User: The target is an ankyrin repeat-containing protein from pithoviruses.

Target sequence: MQTNQERNYNFVGINDTLAAIPDLEPCDIDARDEVIGELKTSLEKITNLRDRGYLFNDRTAALLAAKGEFDLLKFCVEELGCPVREEAFSRAAEGGHIECMRFTENYKHDPMDALYKAIAAGQLEAIKYIMAPCTRVPDMERIRFYQQKGGFPEIKTYLVSILGDF

Starting minibinder: MTDEQRDTLIKIKKTLRKIAPVAQKLAQGDESKRQEYKDLRDDLQELYYDLEDVADSEDAGLRRILRLMKDLIKAMKAA

Co-folded model of the target and the binder:
């Protein structure tokens, strides 16, 4: 058996993929996101960031959703005009933050992406929340991948009970 | 380019740069790196799905990156 000759570590593919990705620079958005994510957050701190000229975007909402900061998320969106896109619902699901899921569900969201992220994170209540009204059929290859990545037996048991063996 | 696309691409670049030295050690016979290689392959697979979800079907550059990633992941599974 020629197992060493069958193991081709594709360095050309690595370099080709790297070369295809444009040069990307860190930006002031990363600094803002770090402040929101690492500091004890309050209405005063959020307002101070806006007063200093920081621009809030869909990433800001996603970070607040990921942290489960429902009151701050609602304030930023409804009072400060922070936009909400697909990431916020998915990050709330990944964090198991049901109140944030209920809020972000009213905006653009991708229930299947949120499902996959919740599976990998072991968030059973978020999975149930998504699946209860669900009319879409999930991609079973993604279901298998994310369940294997998370490795949570109770999630596997639940998914088998509603989707069948996989 | 959206912030989500850019963040995903940055993560892809970081992951690809980690794969190269691990793959080199495996090629030299250091099997202690096998699990790290598998973990990085799985990380790249997750990033493929993340990029696929935020890539417009009309963005030829992102579609090319997705194709290259798919081929690379397939090669990593075979190795």

Expert: Every structure and binding outcome here is a computed prediction, not a measurement.

User: Is K13L+E46W likely to make the binder stickier toward the target?

Expert: No, likely less sticky. Originally, binder K13 rests against target L18 and I21, while binder E46 touches target Y146 and forms a salt bridge with K149. The variant cannot be placed reliably on the target, and neither mutation can be blamed alone.

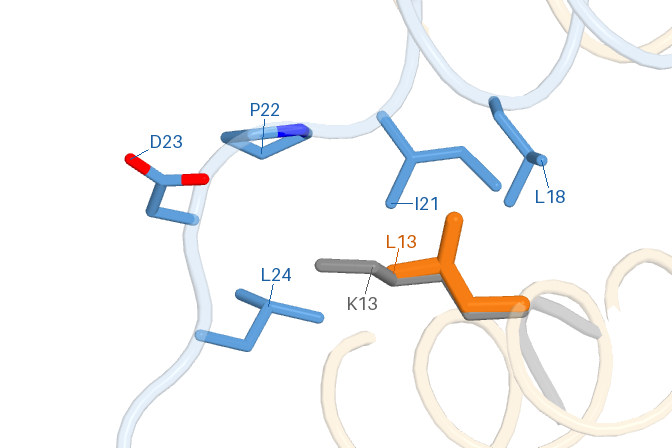
K13L overlaid on the earlier design's pose, with the old side chain gray, the new one orange, and target residues including L18 and I21 blue. In every panel, a dashed line is a polar contact in that particular model; the discussion ignores those that don't recur across predictions.

User: Hypothetically, would M1Q+K13W make binding worse or better?

Expert: Worse, by prediction. Binder M1 originally touches target L24. Tryptophan may be too bulky for the lysine's place beside target L18 and I21, but there is no dependable model to confirm that.

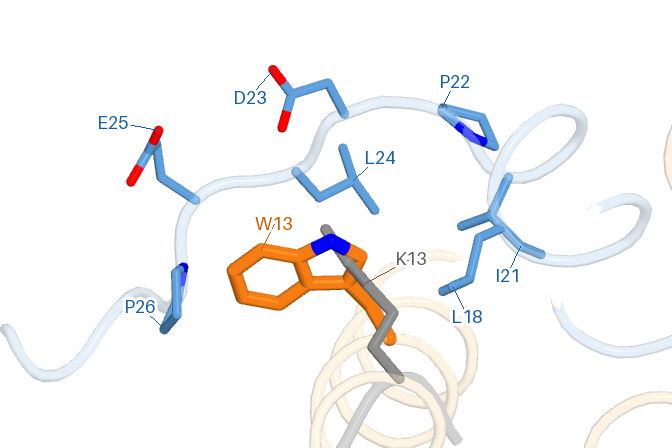
K13W near target L18, I21 and L24.

User: Is Q45W+L68T expected to be a stronger binder than the running best?

Expert: No, it is predicted to be weaker. Binder Q45 lies against target F145, and binder L68 against target D16 and T17. Threonine is shorter and less suited to helices than leucine, which may contribute, though the new contacts are uncertain.

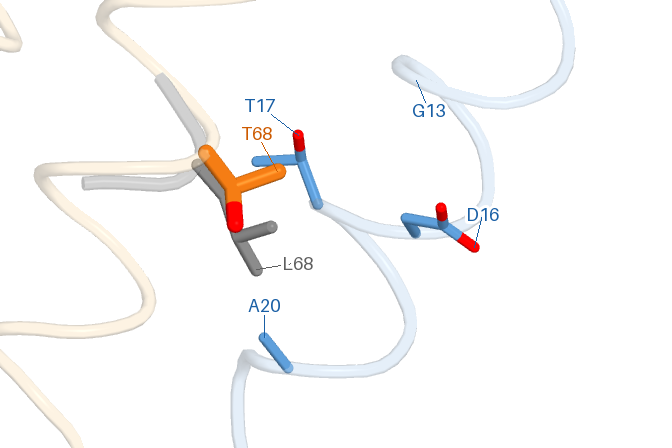
L68T near target D16 and T17.

User: How does predicted affinity change with Y37F+L62Q?

Expert: It holds steady, so the starting design stays. Without its hydroxyl, binder residue 37 no longer keeps contact with target Y9, and position 62 has no lasting partner either way. Other contacts with target Y9 and N10 also vanish, suggesting that this patch tolerates some loss.

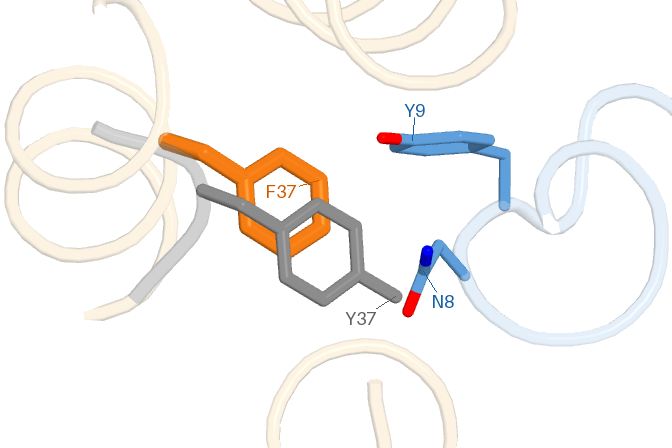
Y37F near target N8 and Y9.

User: Would I65M be a gain or a loss for binding?

Expert: A predicted loss. Binder I65, in the third helix, nestles against target A20 and I21. The variant's placement is uncertain, but this nonpolar patch may prefer branched isoleucine to flexible methionine.

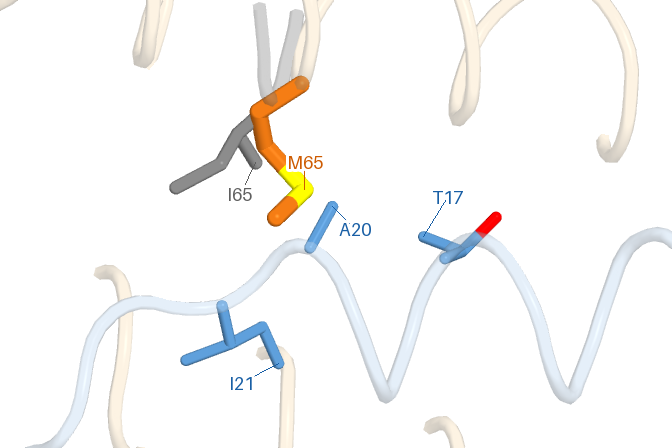
I65M near target A20 and I21.

User: Does L9E+L16A show enhanced predicted affinity over the running best?

Expert: No, modelled affinity is diminished. In the binder's first helix, L9 covers target I21 and L24, and L16 covers target T17 and L18. No trustworthy complex emerges, but charging one leucine and shortening the other plausibly erodes hydrophobic packing.

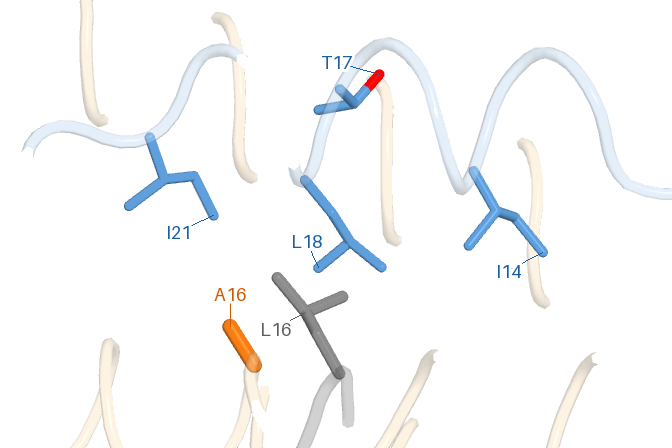
L16A near target T17 and L18.

User: Is D53L likely to make the binder stickier?

Expert: Yes, likely far stickier, and it becomes the running best. Binder D53, in the second helix, forms a salt bridge with target R142 but sits near the negative D110 and D113. Leucine gives up that bridge and lies against target E86, D110 and D113, so relief of charge repulsion probably outweighs the loss. Elsewhere, binder E4 gains contact with target D58 and a hydrogen bond to the target's E87 backbone.

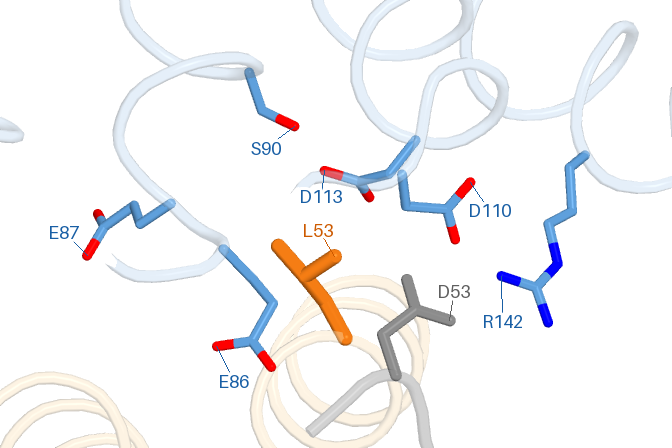
D53L near target E86, D110, D113 and R142.

User: Would A27S+Y49W hypothetically make binding worse or better?

Expert: Better, by prediction, and both mutations are carried forward. Binder residue 27 keeps its contact with target Y9 but loses F11. Binder W49 meets target R142, F145 and Y146, as tyrosine does. Its larger ring system may cover those aromatics and the arginine more fully, but neither mutation is tested alone.

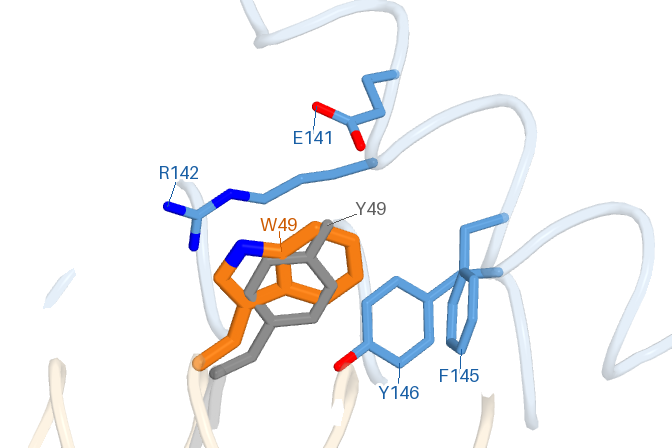
Y49W near target R142, F145 and Y146.

User: Is I12V+E46V predicted to be stronger than the running best?

Expert: No, it is expected to be weaker. Binder residue 12 still touches target I21. At binder position 46, valine retains contact with target F145 and Y146 but loses K149, salt bridge included. That is a plausible cause, though the smaller residue 12 could contribute.

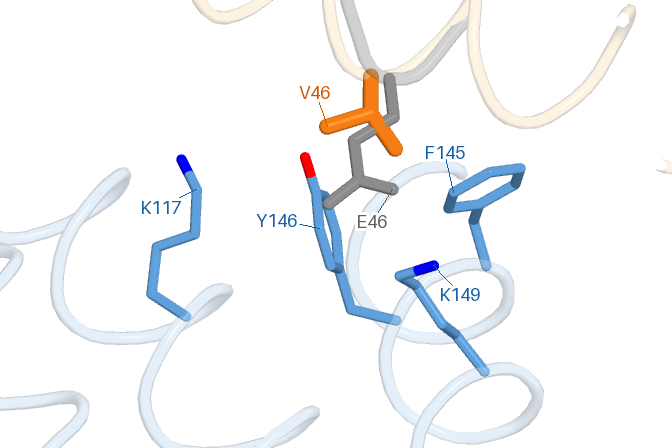
E46V near target F145, Y146 and K149.

User: Describe the change in predicted affinity from L16V.

Expert: It holds steady, so the mutation is not kept. Binder V16 retains leucine's contacts with target T17 and L18 and adds I14, while binder K13 gains hydrogen bonds to the target backbone. These additions bring no evident benefit.

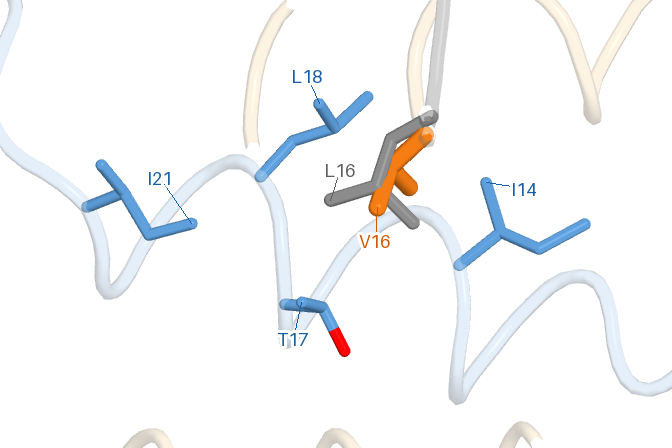
L16V near target I14, T17 and L18.

User: Would Y37L be a gain or a loss?

Expert: Neither, in the predictions, and tyrosine stays. Binder L37 preserves the contact with target Y9 and also reaches F11, so an aromatic ring seems dispensable at this position.

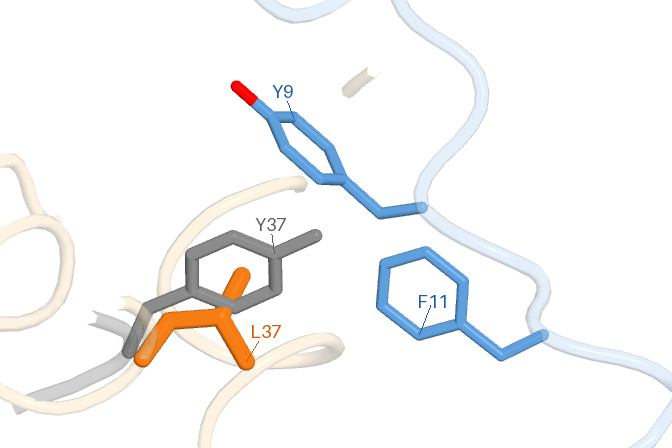
Y37L near target Y9 and F11.

User: Does A23D+A79V show enhanced modelled affinity?

Expert: No, computed affinity is comparable, and the running best stands. Binder residue 23 extends from target Y9 to N10 and I14, hydrogen bonding to the N10 backbone. Binder residue 79 leaves target Y9 and only grazes N10, while binder R34 and Y37 also let go of Y9. Gains and losses may cancel.

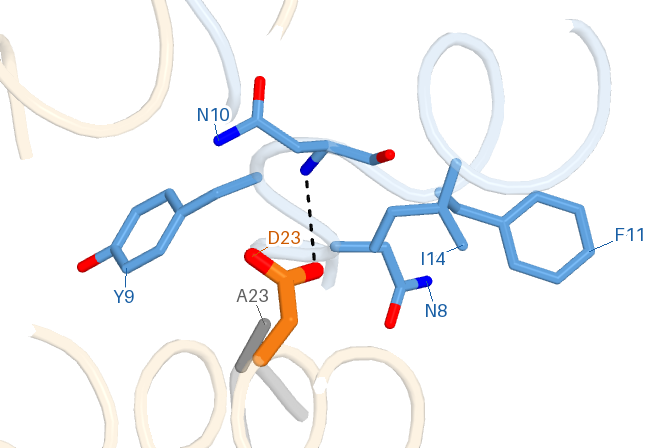
A23D near target Y9, N10 and I14.

User: Is R34K+L53D likely to make the binder stickier?

Expert: No, likely far less sticky. It replaces binder R34, which hydrogen bonds to target Y9, and restores a negative charge at the position facing target E86, D110 and D113. The new arrangement is unresolved. Renewed repulsion fits the D53L result, although R34K may share the blame.

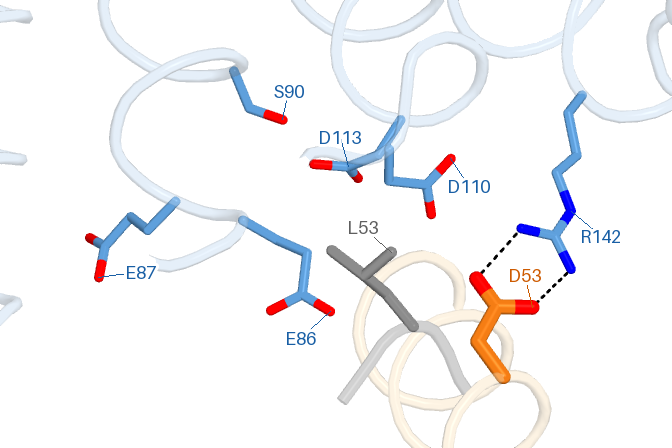
L53D near target E86, D110 and D113.

User: Hypothetically, is binding worse or better with M69T+A75I?

Expert: Neither, as modelled, so both are left behind. Binder residue 69 only brushes target T17 before and after. Binder I75 reaches target N8 and N10, where alanine has no stable contact, but binder E4 loses its hydrogen bond to target E87, perhaps offsetting that.

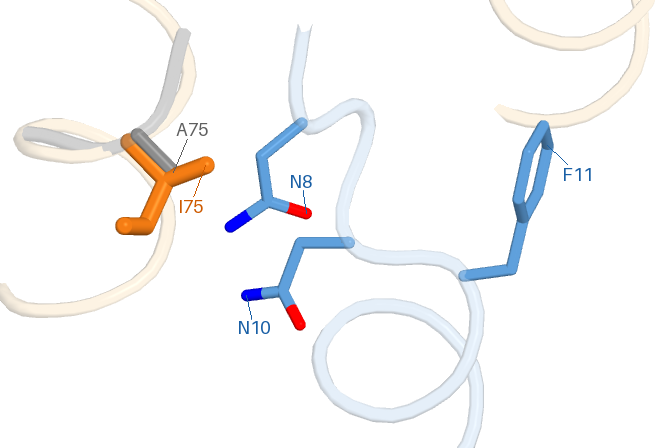
A75I near target N8 and N10.

User: Is L72W expected to be a stronger binder than the running best?

Expert: No, it is predicted to be weaker. Binder L72 sits against target G13 and I14. Tryptophan keeps these, reaches target N10 and F11, and hydrogen bonds to T17 and the G13 backbone, while binder L68 loses target D16. The mostly richer contacts do not explain the decline.

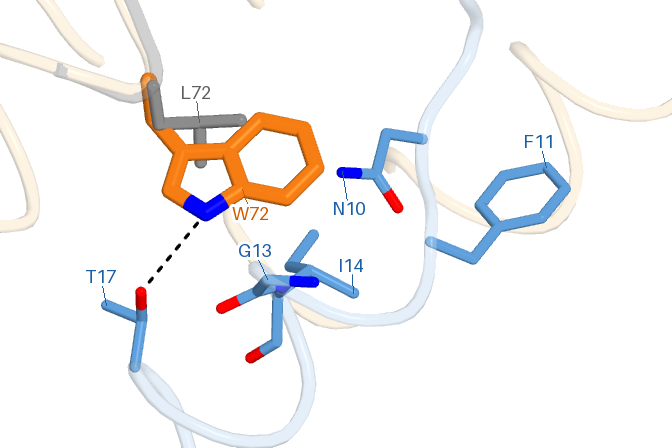
L72W near target G13, I14 and T17.

User: What happens to predicted affinity with K13L+L68R?

Expert: It falls sharply. Binder residue 13 keeps target I21 but loses L18. Binder R68 retains target D16 and T17, adding A20 and a hydrogen bond to the D16 backbone. Lost packing or a partly buried charge could be responsible, but the effects cannot be separated.

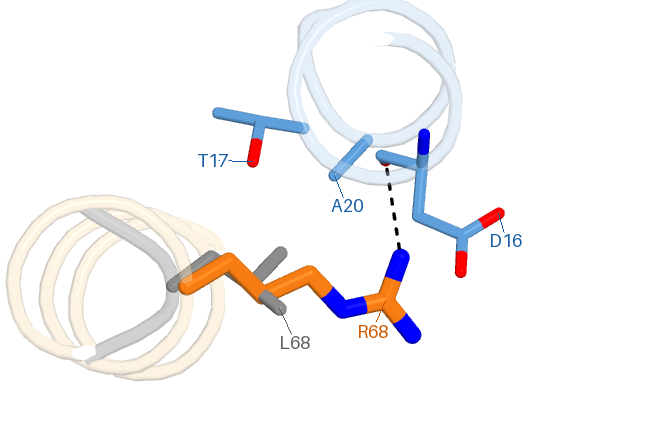
L68R near target D16, T17 and A20.

User: Which design is best overall?

Expert: The one carrying A27S+Y49W+D53L, predicted to bind far better than the start: MTDEQRDTLIKIKKTLRKIAPVAQKLSQGDESKRQEYKDLRDDLQELYWDLELVADSEDAGLRRILRLMKDLIKAMKAA

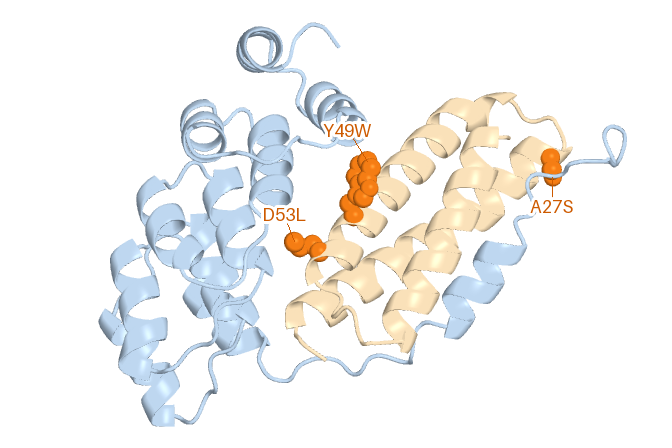
The final complex, with the target pale blue, the binder pale orange, and the A27S, Y49W and D53L side chains as orange spheres.

User: What does this target want from a binder?

Expert: The predictions most clearly favor uncharged leucine over aspartate at binder position 53, facing the target's acidic E86, D110 and D113. Nearby, they favor a large aromatic at binder position 49 against target R142, F145 and Y146, and glutamate at binder position 46 opposite target K149, though both lessons rest on paired mutations.

Along the target's stretch from G13 to L24, they favor moderately sized hydrophobic side chains: binder L9, I65, L68, L72, and leucine or valine at 16. Binder K13 also looks worth keeping, although, like L9 and L68, it is never changed alone. Reshuffling contacts around target Y9 generally makes little difference.

The predictions argue against negative charge at binder position 53, methionine at 65 and tryptophan at 72, and against assuming that extra contacts raise predicted affinity.